# Mutational analysis of a minibinder against a Deinococcus ester cyclase

The target is an ester cyclase from Deinococcus.

Target sequence: MSNKNLAYRFAQSLTERDEPGYASLLHPDYVNHNAFAAPGKDGSVSVFFQGFVPALPDFRVTVEDVYEDGDTLIARFKYSGTFTHPLMGYVPTGQPIEMRSIDIWRVQGGLLAEHWDELNTLEVFVQMGAATLNAPAAPEVQA

Starting binder sequence: SKELARRQEKLYKELQAEAEKRLRAKGVEEPDVKGAKFYILVKAVRLARAGLSLAEIREIILEVIDEIEAQ

Predicted structure:
């Protein structure tokens, strides 16, 4: 039986702000390898339902691609919303945020059990007004 | 390790529950309660990554909760 529906339910639960529905997708012994999240299932729930969802009332998650190989589930997501309430202590800009991720899960017993991700984190912090990129120096040209 | 992660999880839940209790008692609305809980969680995780002990994290986060409550 395919586990791909878990990726769609992940996105749907976040878009619909359905915390119990989101939590029901995660294995009780959930392991998240994203070092910035608090450990376990509760840490994953908190990122969204204490962080992004309250901060972006129009938060929406779109599934871009889904792949599976055995118990490995891979999804590409786009997250969007308007930054109107404090997030991680940063003052809201009132401007759009677009976050993109590639997520890898190990599925166990029909539940998301172990997780790795990569995100456009620097770009997101720049969008939030939390970071800036230094201007590069013009290259020195020799004749 | 699993044991360190379990102790951290327990500590973070206790700190978030304390923040929640104090902010709700002051009539803070739910989105702001959730935002404050997440703020202290993120800060606690960053302190742990910087190598602070659980006792040091507890002390610092309780001071942060005091500051938030004073607003």
């Amino acid at each position: 039986m395919s586990n791909k529906n878990l990726a769609y339910r992940f996105a749907q639960s976040l878009t619909e702000r359905d915390e119990p529905g989101y939590a029901s997708l995660l294995h009780p012994d959930y392991v998240n390898h994203n070092a910035f999240a608090a450990p376990g299932k509760d840490g994953s729930v908190s990122v969204f339902f204490q962080g992004f969802v309250p901060a972006l009332p129009d938060f929406r998650v779109t599934v871009e691609d889904v792949y599976e190989d055995g118990d490995t589930l891979i999804a590409r997501f786009k997250y969007s919303g308007t930054f109107t309430h404090p997030l991680m202590g940063y003052v809201p800009t009132g401007q759009p945020i677009e976050m993109r991720s590639i997520d890898i899960w190990r599925v166990q017993g029909g539940l998301l059990a172990e997780h790795w991700d990569e995100l456009n984190t620097l770009e997101v912090f720049v969008q939030m007004g939390a970071a800036t990129l230094n201007a590069p120096a013009a290259p020195e040209v020799q004749a | 390790s699993k044991e360190l992660a379990r102790r951290q999880e327990k500590l973070y839940k206790e700190l978030q529950a304390e923040a929640e209790k104090r902010l709700r008692a002051k009539g803070v609305e739910e989105p702001d309660v959730k935002g404050a809980k997440f703020y202290i969680l993120v800060k606690a995780v960053r302190l742990a990554r910087a190598g602070l002990s659980l006792a040091e994290i507890r002390e610092i986060i309780l001071e942060v909760i005091d500051e938030i409550e004073a607003q």

All structures and binding effects described here are computed predictions, and none has been tested by experiment.

## Trial 1: Lys37 to Gln

Binder Lys37, in helix 2, rests against target Gln50. Applied to the starting design, the mutation to Gln is predicted to favor binding strongly, and the variant becomes the current lead.

Gln37 only grazes target Gln50, but contacts appear elsewhere: binder Lys34 meets Gln50, binder Pro31 meets target Pro54, and binder Arg49 hydrogen-bonds to the backbone of target Ala37. The shorter, neutral side chain may let the rest of the helix settle more closely.

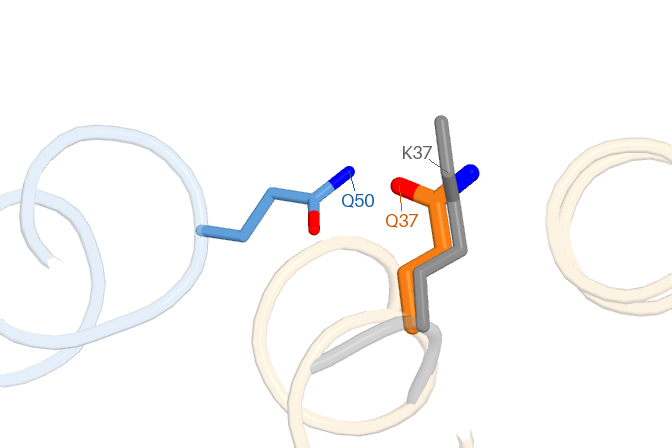
Lys37 to Gln beside target Gln50, with the old side chain gray, the new one orange and target residues blue. Each close-up shows one of several predicted models, with close polar atoms joined by dashes; the text follows the consensus of the predictions, so the two can differ.

## Trial 2: Arg7 to Glu, Gln37 to Lys and Arg49 to Lys

Binder Arg7, in helix 1, has no stable target contact. In helix 2, Gln37 grazes target Gln50, and Arg49 hydrogen-bonds to the backbone of target Ala35 and Ala37. The predicted effect of the three mutations is unfavorable for binding, so the lead stands.

Glu7 makes no lasting contact, Lys37 regains target Gln50 while binder Lys34 loses it, and Lys49 only brushes target Ala35. Both the reversal at position 37 and the lost hydrogen bonds could contribute.

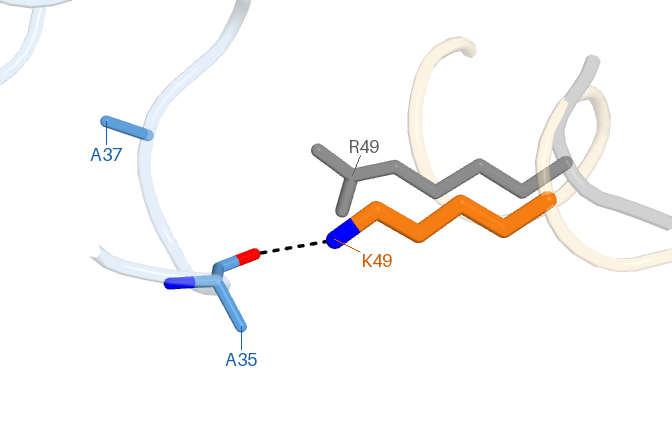
Arg49 to Lys, with target Ala35 and Ala37.

## Trial 3: Asp32 to Tyr

Binder Asp32, early in helix 2, forms a hydrogen bond with target His85. With Tyr in its place, predicted binding deteriorates sharply versus the current lead. No reliable bound arrangement emerges. A bulky aromatic ring probably cannot reproduce the short polar link from carboxylate to histidine.

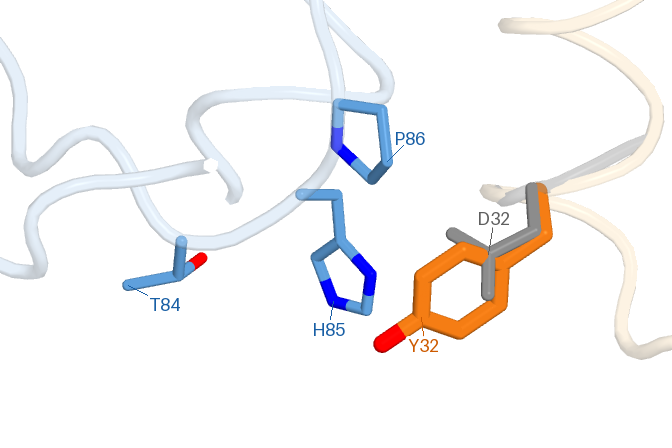
Asp32 to Tyr, overlaid on the lead's pose, with target Thr84, His85 and Pro86.

## Trial 4: Arg49 to Phe

Binder Arg49 hydrogen-bonds to the main chain of a target loop at Ala35 and Ala37. Its mutation to Phe merits attention because it is predicted to impair binding severely. The variant cannot be placed on the target with confidence. Phenylalanine has no side-chain donor to offer backbone carbonyls, which likely removes an anchor.

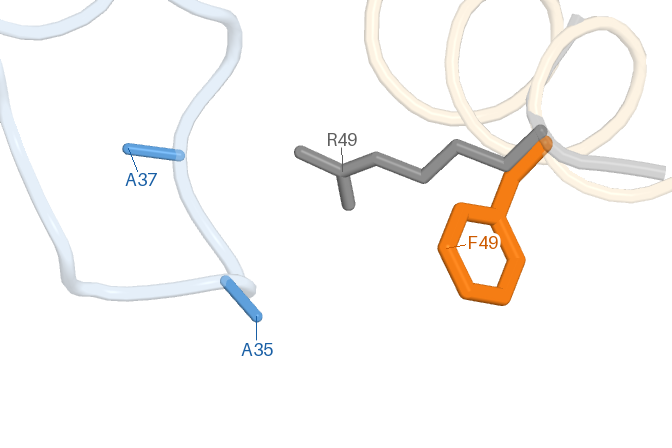
Arg49 to Phe, overlaid on the lead's pose, with target Ala35 and Ala37.

## Trial 5: Val42 to Met

Binder Val42, in helix 2, makes no persistent target contact at this stage. Applied to the current lead, Val42 to Met is predicted to favor binding, and it is carried forward.

Met42 lies against target Phe36 and Ala37. Its longer, flexible, nonpolar side chain seems to reach a hydrophobic stretch of loop that valine is too short to engage.

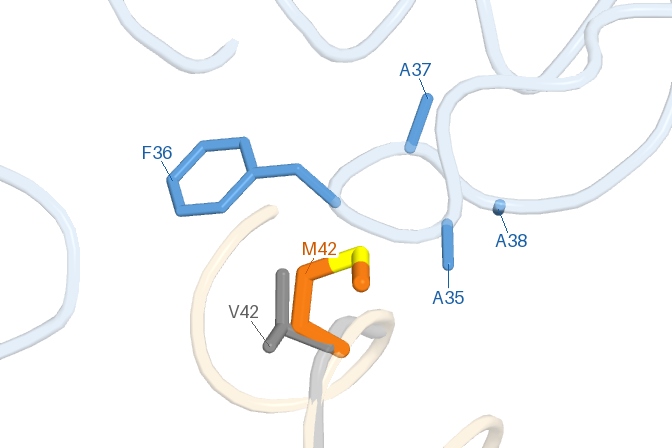
Val42 to Met, with target Ala35, Phe36, Ala37 and Ala38.

## Trial 6: Arg49 to Asn

In the new lead, binder Arg49 leans on target Ala35 while hydrogen-bonding to its backbone and that of Ala37. The computed effect of Asn here is highly unfavorable for binding.

Asn49 scarcely reaches target Ala35. Binder Tyr39, Met42 and Val45 also lose contact with target Met88, Ala37 and Pro39, respectively. Together with the Lys and Phe variants, this suggests that the site needs both the length of arginine and its several hydrogen-bond donors.

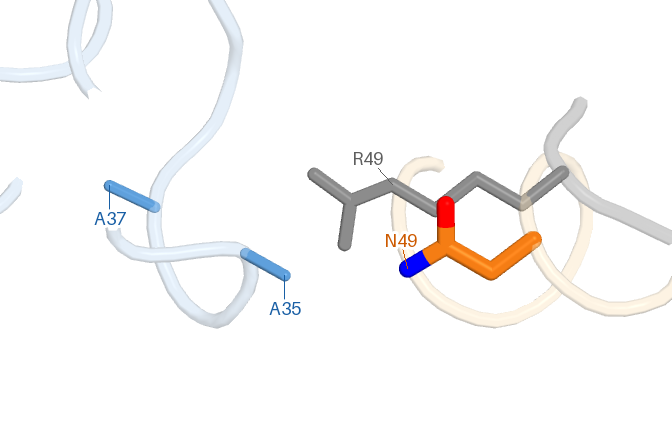
Arg49 to Asn, with target Ala35 and Ala37.

## Trial 7: Arg7 to Ala, Gln8 to Arg and Glu9 to Gln

All three positions lie in binder helix 1. Arg7 and Gln8 have no stable target contacts, while Glu9 sits near the similarly negative target Asp42. With these mutations, predicted binding improves over the current lead, and all three are kept.

Ala7 and Arg8 still lack steady partners, and Gln9 lightly touches target Pro39. Relief of charge repulsion is a plausible explanation, although the mutation at position 9 is not tested alone.

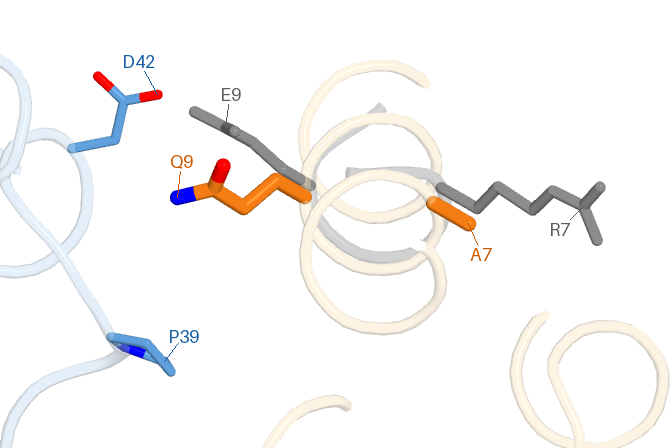
Glu9 to Gln and Arg7 to Ala, with target Pro39 and Asp42.

## Trial 8: Lys13 to Val, Phe38 to Tyr and Met42 to Arg

Binder Lys13, in helix 1, forms a salt bridge with target Asp42. Binder Phe38 nestles among target Ser46, Val47, Gln50, Gly51, Leu87 and Met88, and binder Met42 meets target Phe36 and Ala37. The combination is of interest because it is expected to impair binding greatly.

Modeling yields no dependable complex. Removing the salt bridge, adding a hydroxyl to a largely nonpolar pocket and placing a charge against a hydrophobic loop could each be costly.

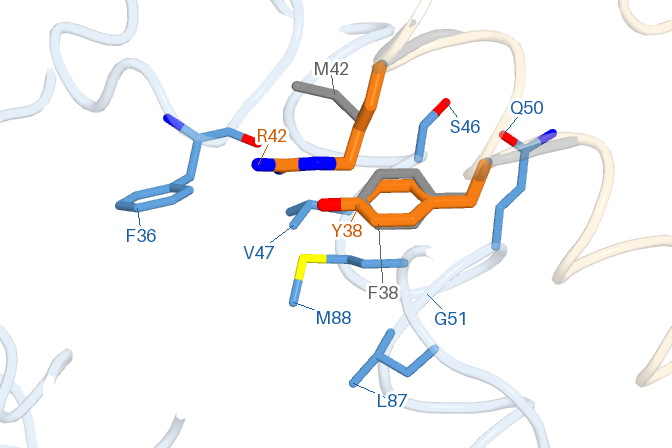
Phe38 to Tyr and Met42 to Arg, overlaid on the lead's pose, with target Phe36, Ser46, Val47, Gln50, Gly51, Leu87 and Met88.

## Trial 9: Leu41 to Asn

Binder Leu41, in helix 2, sits against target Ala38. Applied to the current lead, Leu41 to Asn is predicted to disfavor binding strongly. Asn41 makes only glancing contact with target Ala38 and Ser46. Its amide is probably a poor partner for the alanine methyl group, and may shed water without gaining hydrogen bonds in return.

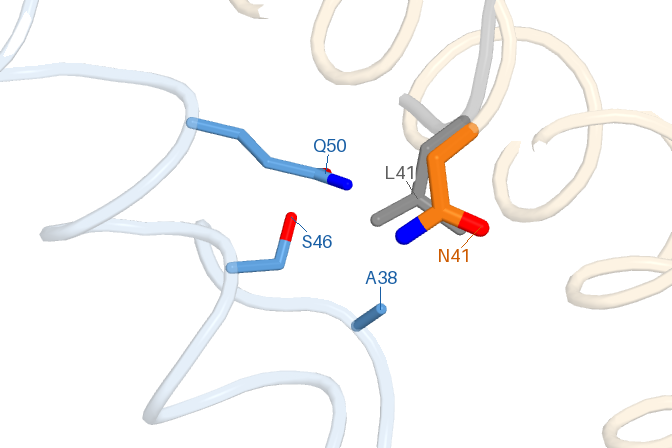
Leu41 to Asn, with target Ala38, Ser46 and Gln50.

## Trial 10: Pro31 to Met

Binder Pro31, at the beginning of helix 2, contacts target Pro54 and His85. The modeled effect of Met here is unfavorable for binding.

Met31 retains both partners, but binder Asp32 loses its hydrogen bond to target His85, and binder Lys34 parts from target Gln50. The rigid proline ring may therefore help to position its neighbors.

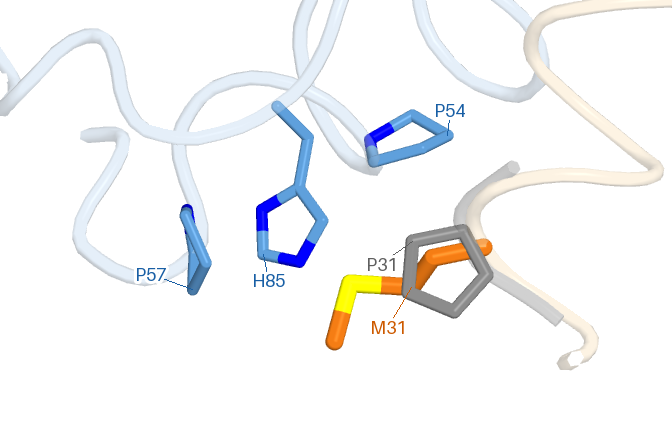
Pro31 to Met, with target Pro54, Pro57 and His85.

## Trial 11: Gln16 to His, Asp32 to Leu and Leu41 to Val

Binder Gln16, in helix 1, and Asp32 hydrogen-bond to target Gln50 and His85, respectively, while binder Leu41 contacts target Ala38. With all three replaced, predicted binding deteriorates steeply versus the current lead.

The binding mode becomes uncertain. Leu32 cannot form the side-chain hydrogen bond, His16 changes the geometry of another, and Val41 has less reach, but their contributions cannot be separated.

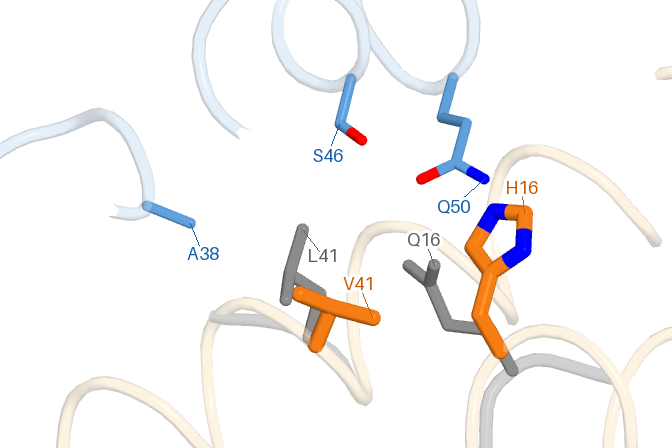
Leu41 to Val and Gln16 to His, overlaid on the lead's pose, with target Ala38, Ser46 and Gln50.

## Trial 12: Gln9 to Lys, Gln37 to Asn and Leu41 to Arg

Binder Gln9 and Gln37 skim target Pro39 and Gln50, respectively, and binder Leu41 rests on target Ala38. This set deserves a look because it is predicted to impair binding severely.

No trustworthy placement is found. A large, charged residue at position 41 may fit poorly, consistent with the result for Asn there, though the other two mutations could share responsibility.

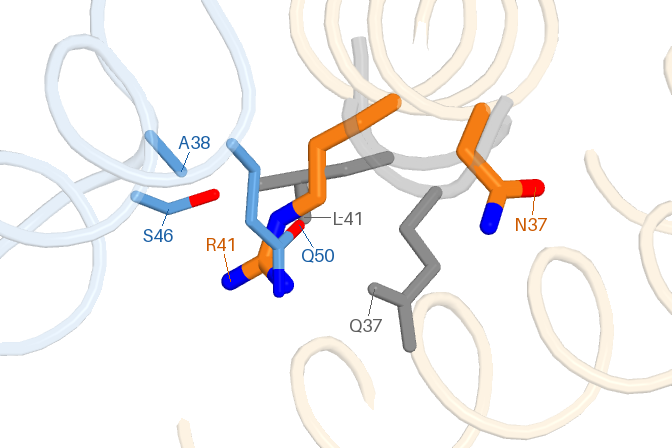
Leu41 to Arg and Gln37 to Asn, with target Ala38, Ser46 and Gln50.

## Trial 13: Gly35 to Ala, Tyr39 to Phe and Val45 to Asn

Along binder helix 2, Gly35 just reaches target Gln50 and Pro86, Tyr39 lies on target Gly89, and Val45 meets target Ala38 and Pro39. Applied to the current lead, these mutations are predicted to disfavor binding heavily.

The modeled complex is too uncertain to interpret. Crowding by the new methyl group, loss of the tyrosine hydroxyl and an amide at a nonpolar contact are all possible causes.

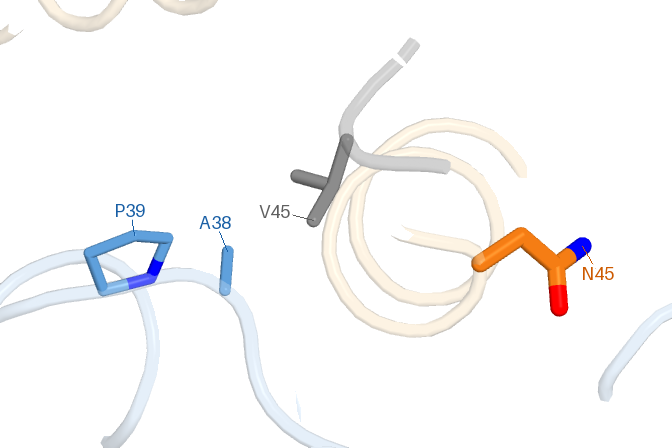
Val45 to Asn, overlaid on the lead's pose, with target Ala38 and Pro39.

## Trial 14: Pro31 to Val

Binder Pro31 abuts target Pro54 and His85. The predicted effect of Val is strongly unfavorable for binding, and no well-defined complex results. Since neither a long nor a compact hydrophobic residue substitutes, proline's ring shape and backbone constraint probably matter more than its nonpolar character.

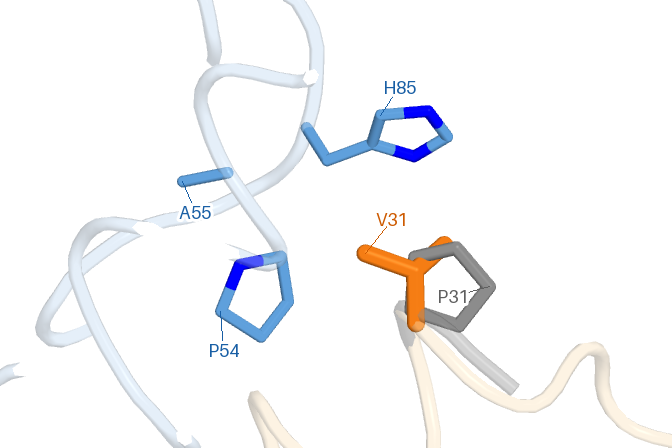
Pro31 to Val, overlaid on the lead's pose, with target Pro54, Ala55 and His85.

## Trial 15: Gln37 to Val

Binder Gln37 has only marginal contact with target Gln50. With Val there, computed binding deteriorates sharply versus the current lead. The binder's placement is unreliable, and so slight an original contact does not explain the loss. Valine's branched side chain may suit the helix less well.

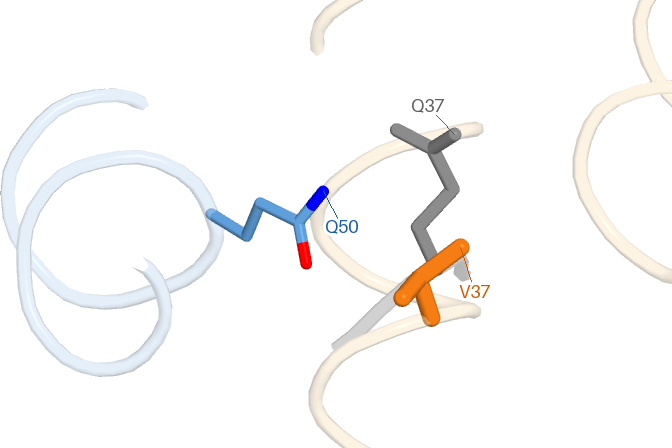
Gln37 to Val, with target Gln50.

## Trial 16: Lys34 to Tyr

Binder Lys34, in helix 2, lies along target Gln50 and Pro54. Its mutation to Tyr is notable because it is expected to impair binding greatly. No convincing docked arrangement is obtained. A flexible lysine may follow the surface of the target helix where a broad, rigid ring cannot.

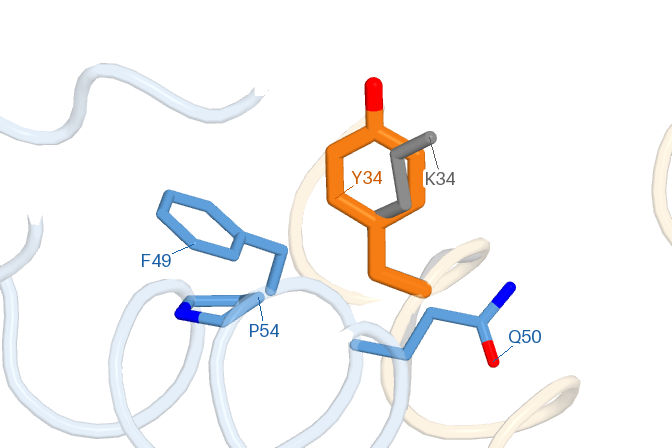
Lys34 to Tyr, overlaid on the lead's pose, with target Phe49, Gln50 and Pro54.

## Trial 17: Gln9 to Met, Asp32 to His and Phe38 to Leu

Binder Gln9 brushes target Pro39, and binder Asp32 hydrogen-bonds to target His85. Binder Phe38 sits between the target helix bearing Val47 and the loop bearing Leu87 and Met88. Applied to the current lead, the three mutations are predicted to disfavor binding strongly.

The new contacts cannot be assigned reliably. Leucine may underfill the pocket, and histidine may not preserve the bond to target His85, but no single mutation is isolated.

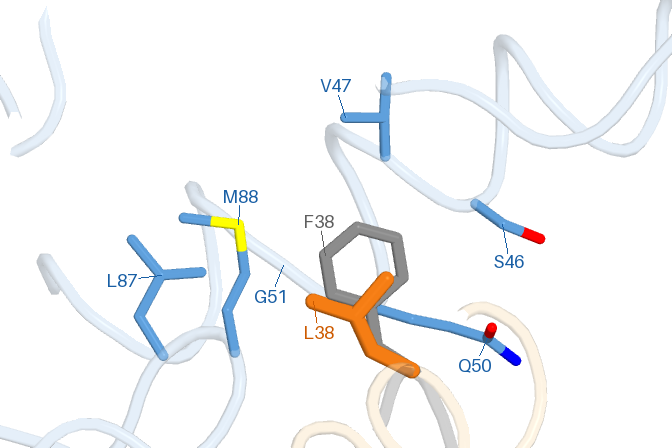
Phe38 to Leu, overlaid on the lead's pose, with target Ser46, Val47, Gln50, Gly51, Leu87 and Met88.

## The final design and what the predictions favor

The best design is the lead from trial 7, carrying Arg7 to Ala, Gln8 to Arg, Glu9 to Gln, Lys37 to Gln and Val42 to Met. It is predicted to bind far better than the starting design, and its interface is modeled with confidence.

Final binder sequence: SKELARARQKLYKELQAEAEKRLRAKGVEEPDVKGAQFYILMKAVRLARAGLSLAEIREIILEVIDEIEAQ

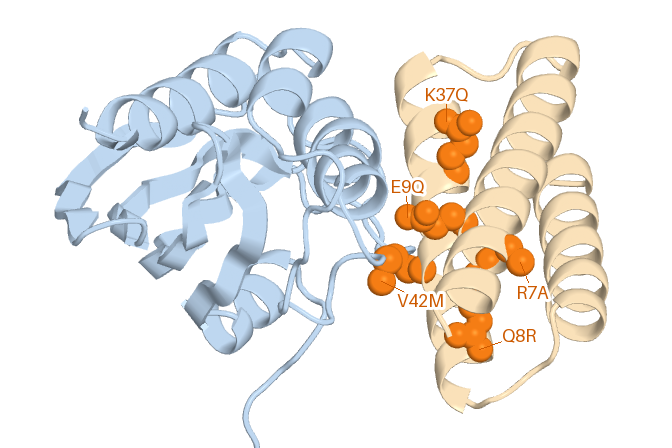
The final complex, with the target pale blue, the binder pale orange and side chains that differ from the start as orange spheres.

The predictions favor a nonpolar center on binder helix 2. Phe38 occupies the pocket around target Val47, Leu87 and Met88, while binder Leu41, Met42 and Val45 cover the target loop from Phe36 to Pro39. Single mutations support Leu41 and Met42, whereas Phe38 and Val45 are changed only in combinations.

Polar anchors flank this center. The models prefer arginine at binder position 49 for the backbone of target Ala35 and Ala37, and aspartate at 32 for target His85. They also favor a rigid proline at 31, a flexible lysine at 34 and a neutral glutamine at 37. On binder helix 1, Lys13 pairs with target Asp42 and Gln16 with target Gln50, and a neutral residue at 9 may help.

The changes to avoid, by these predictions, are polar or charged groups in the nonpolar center, bulky aromatic rings at binder positions 32, 34 or 49, lysine or valine at 37, and replacement of binder Pro31 or Arg49.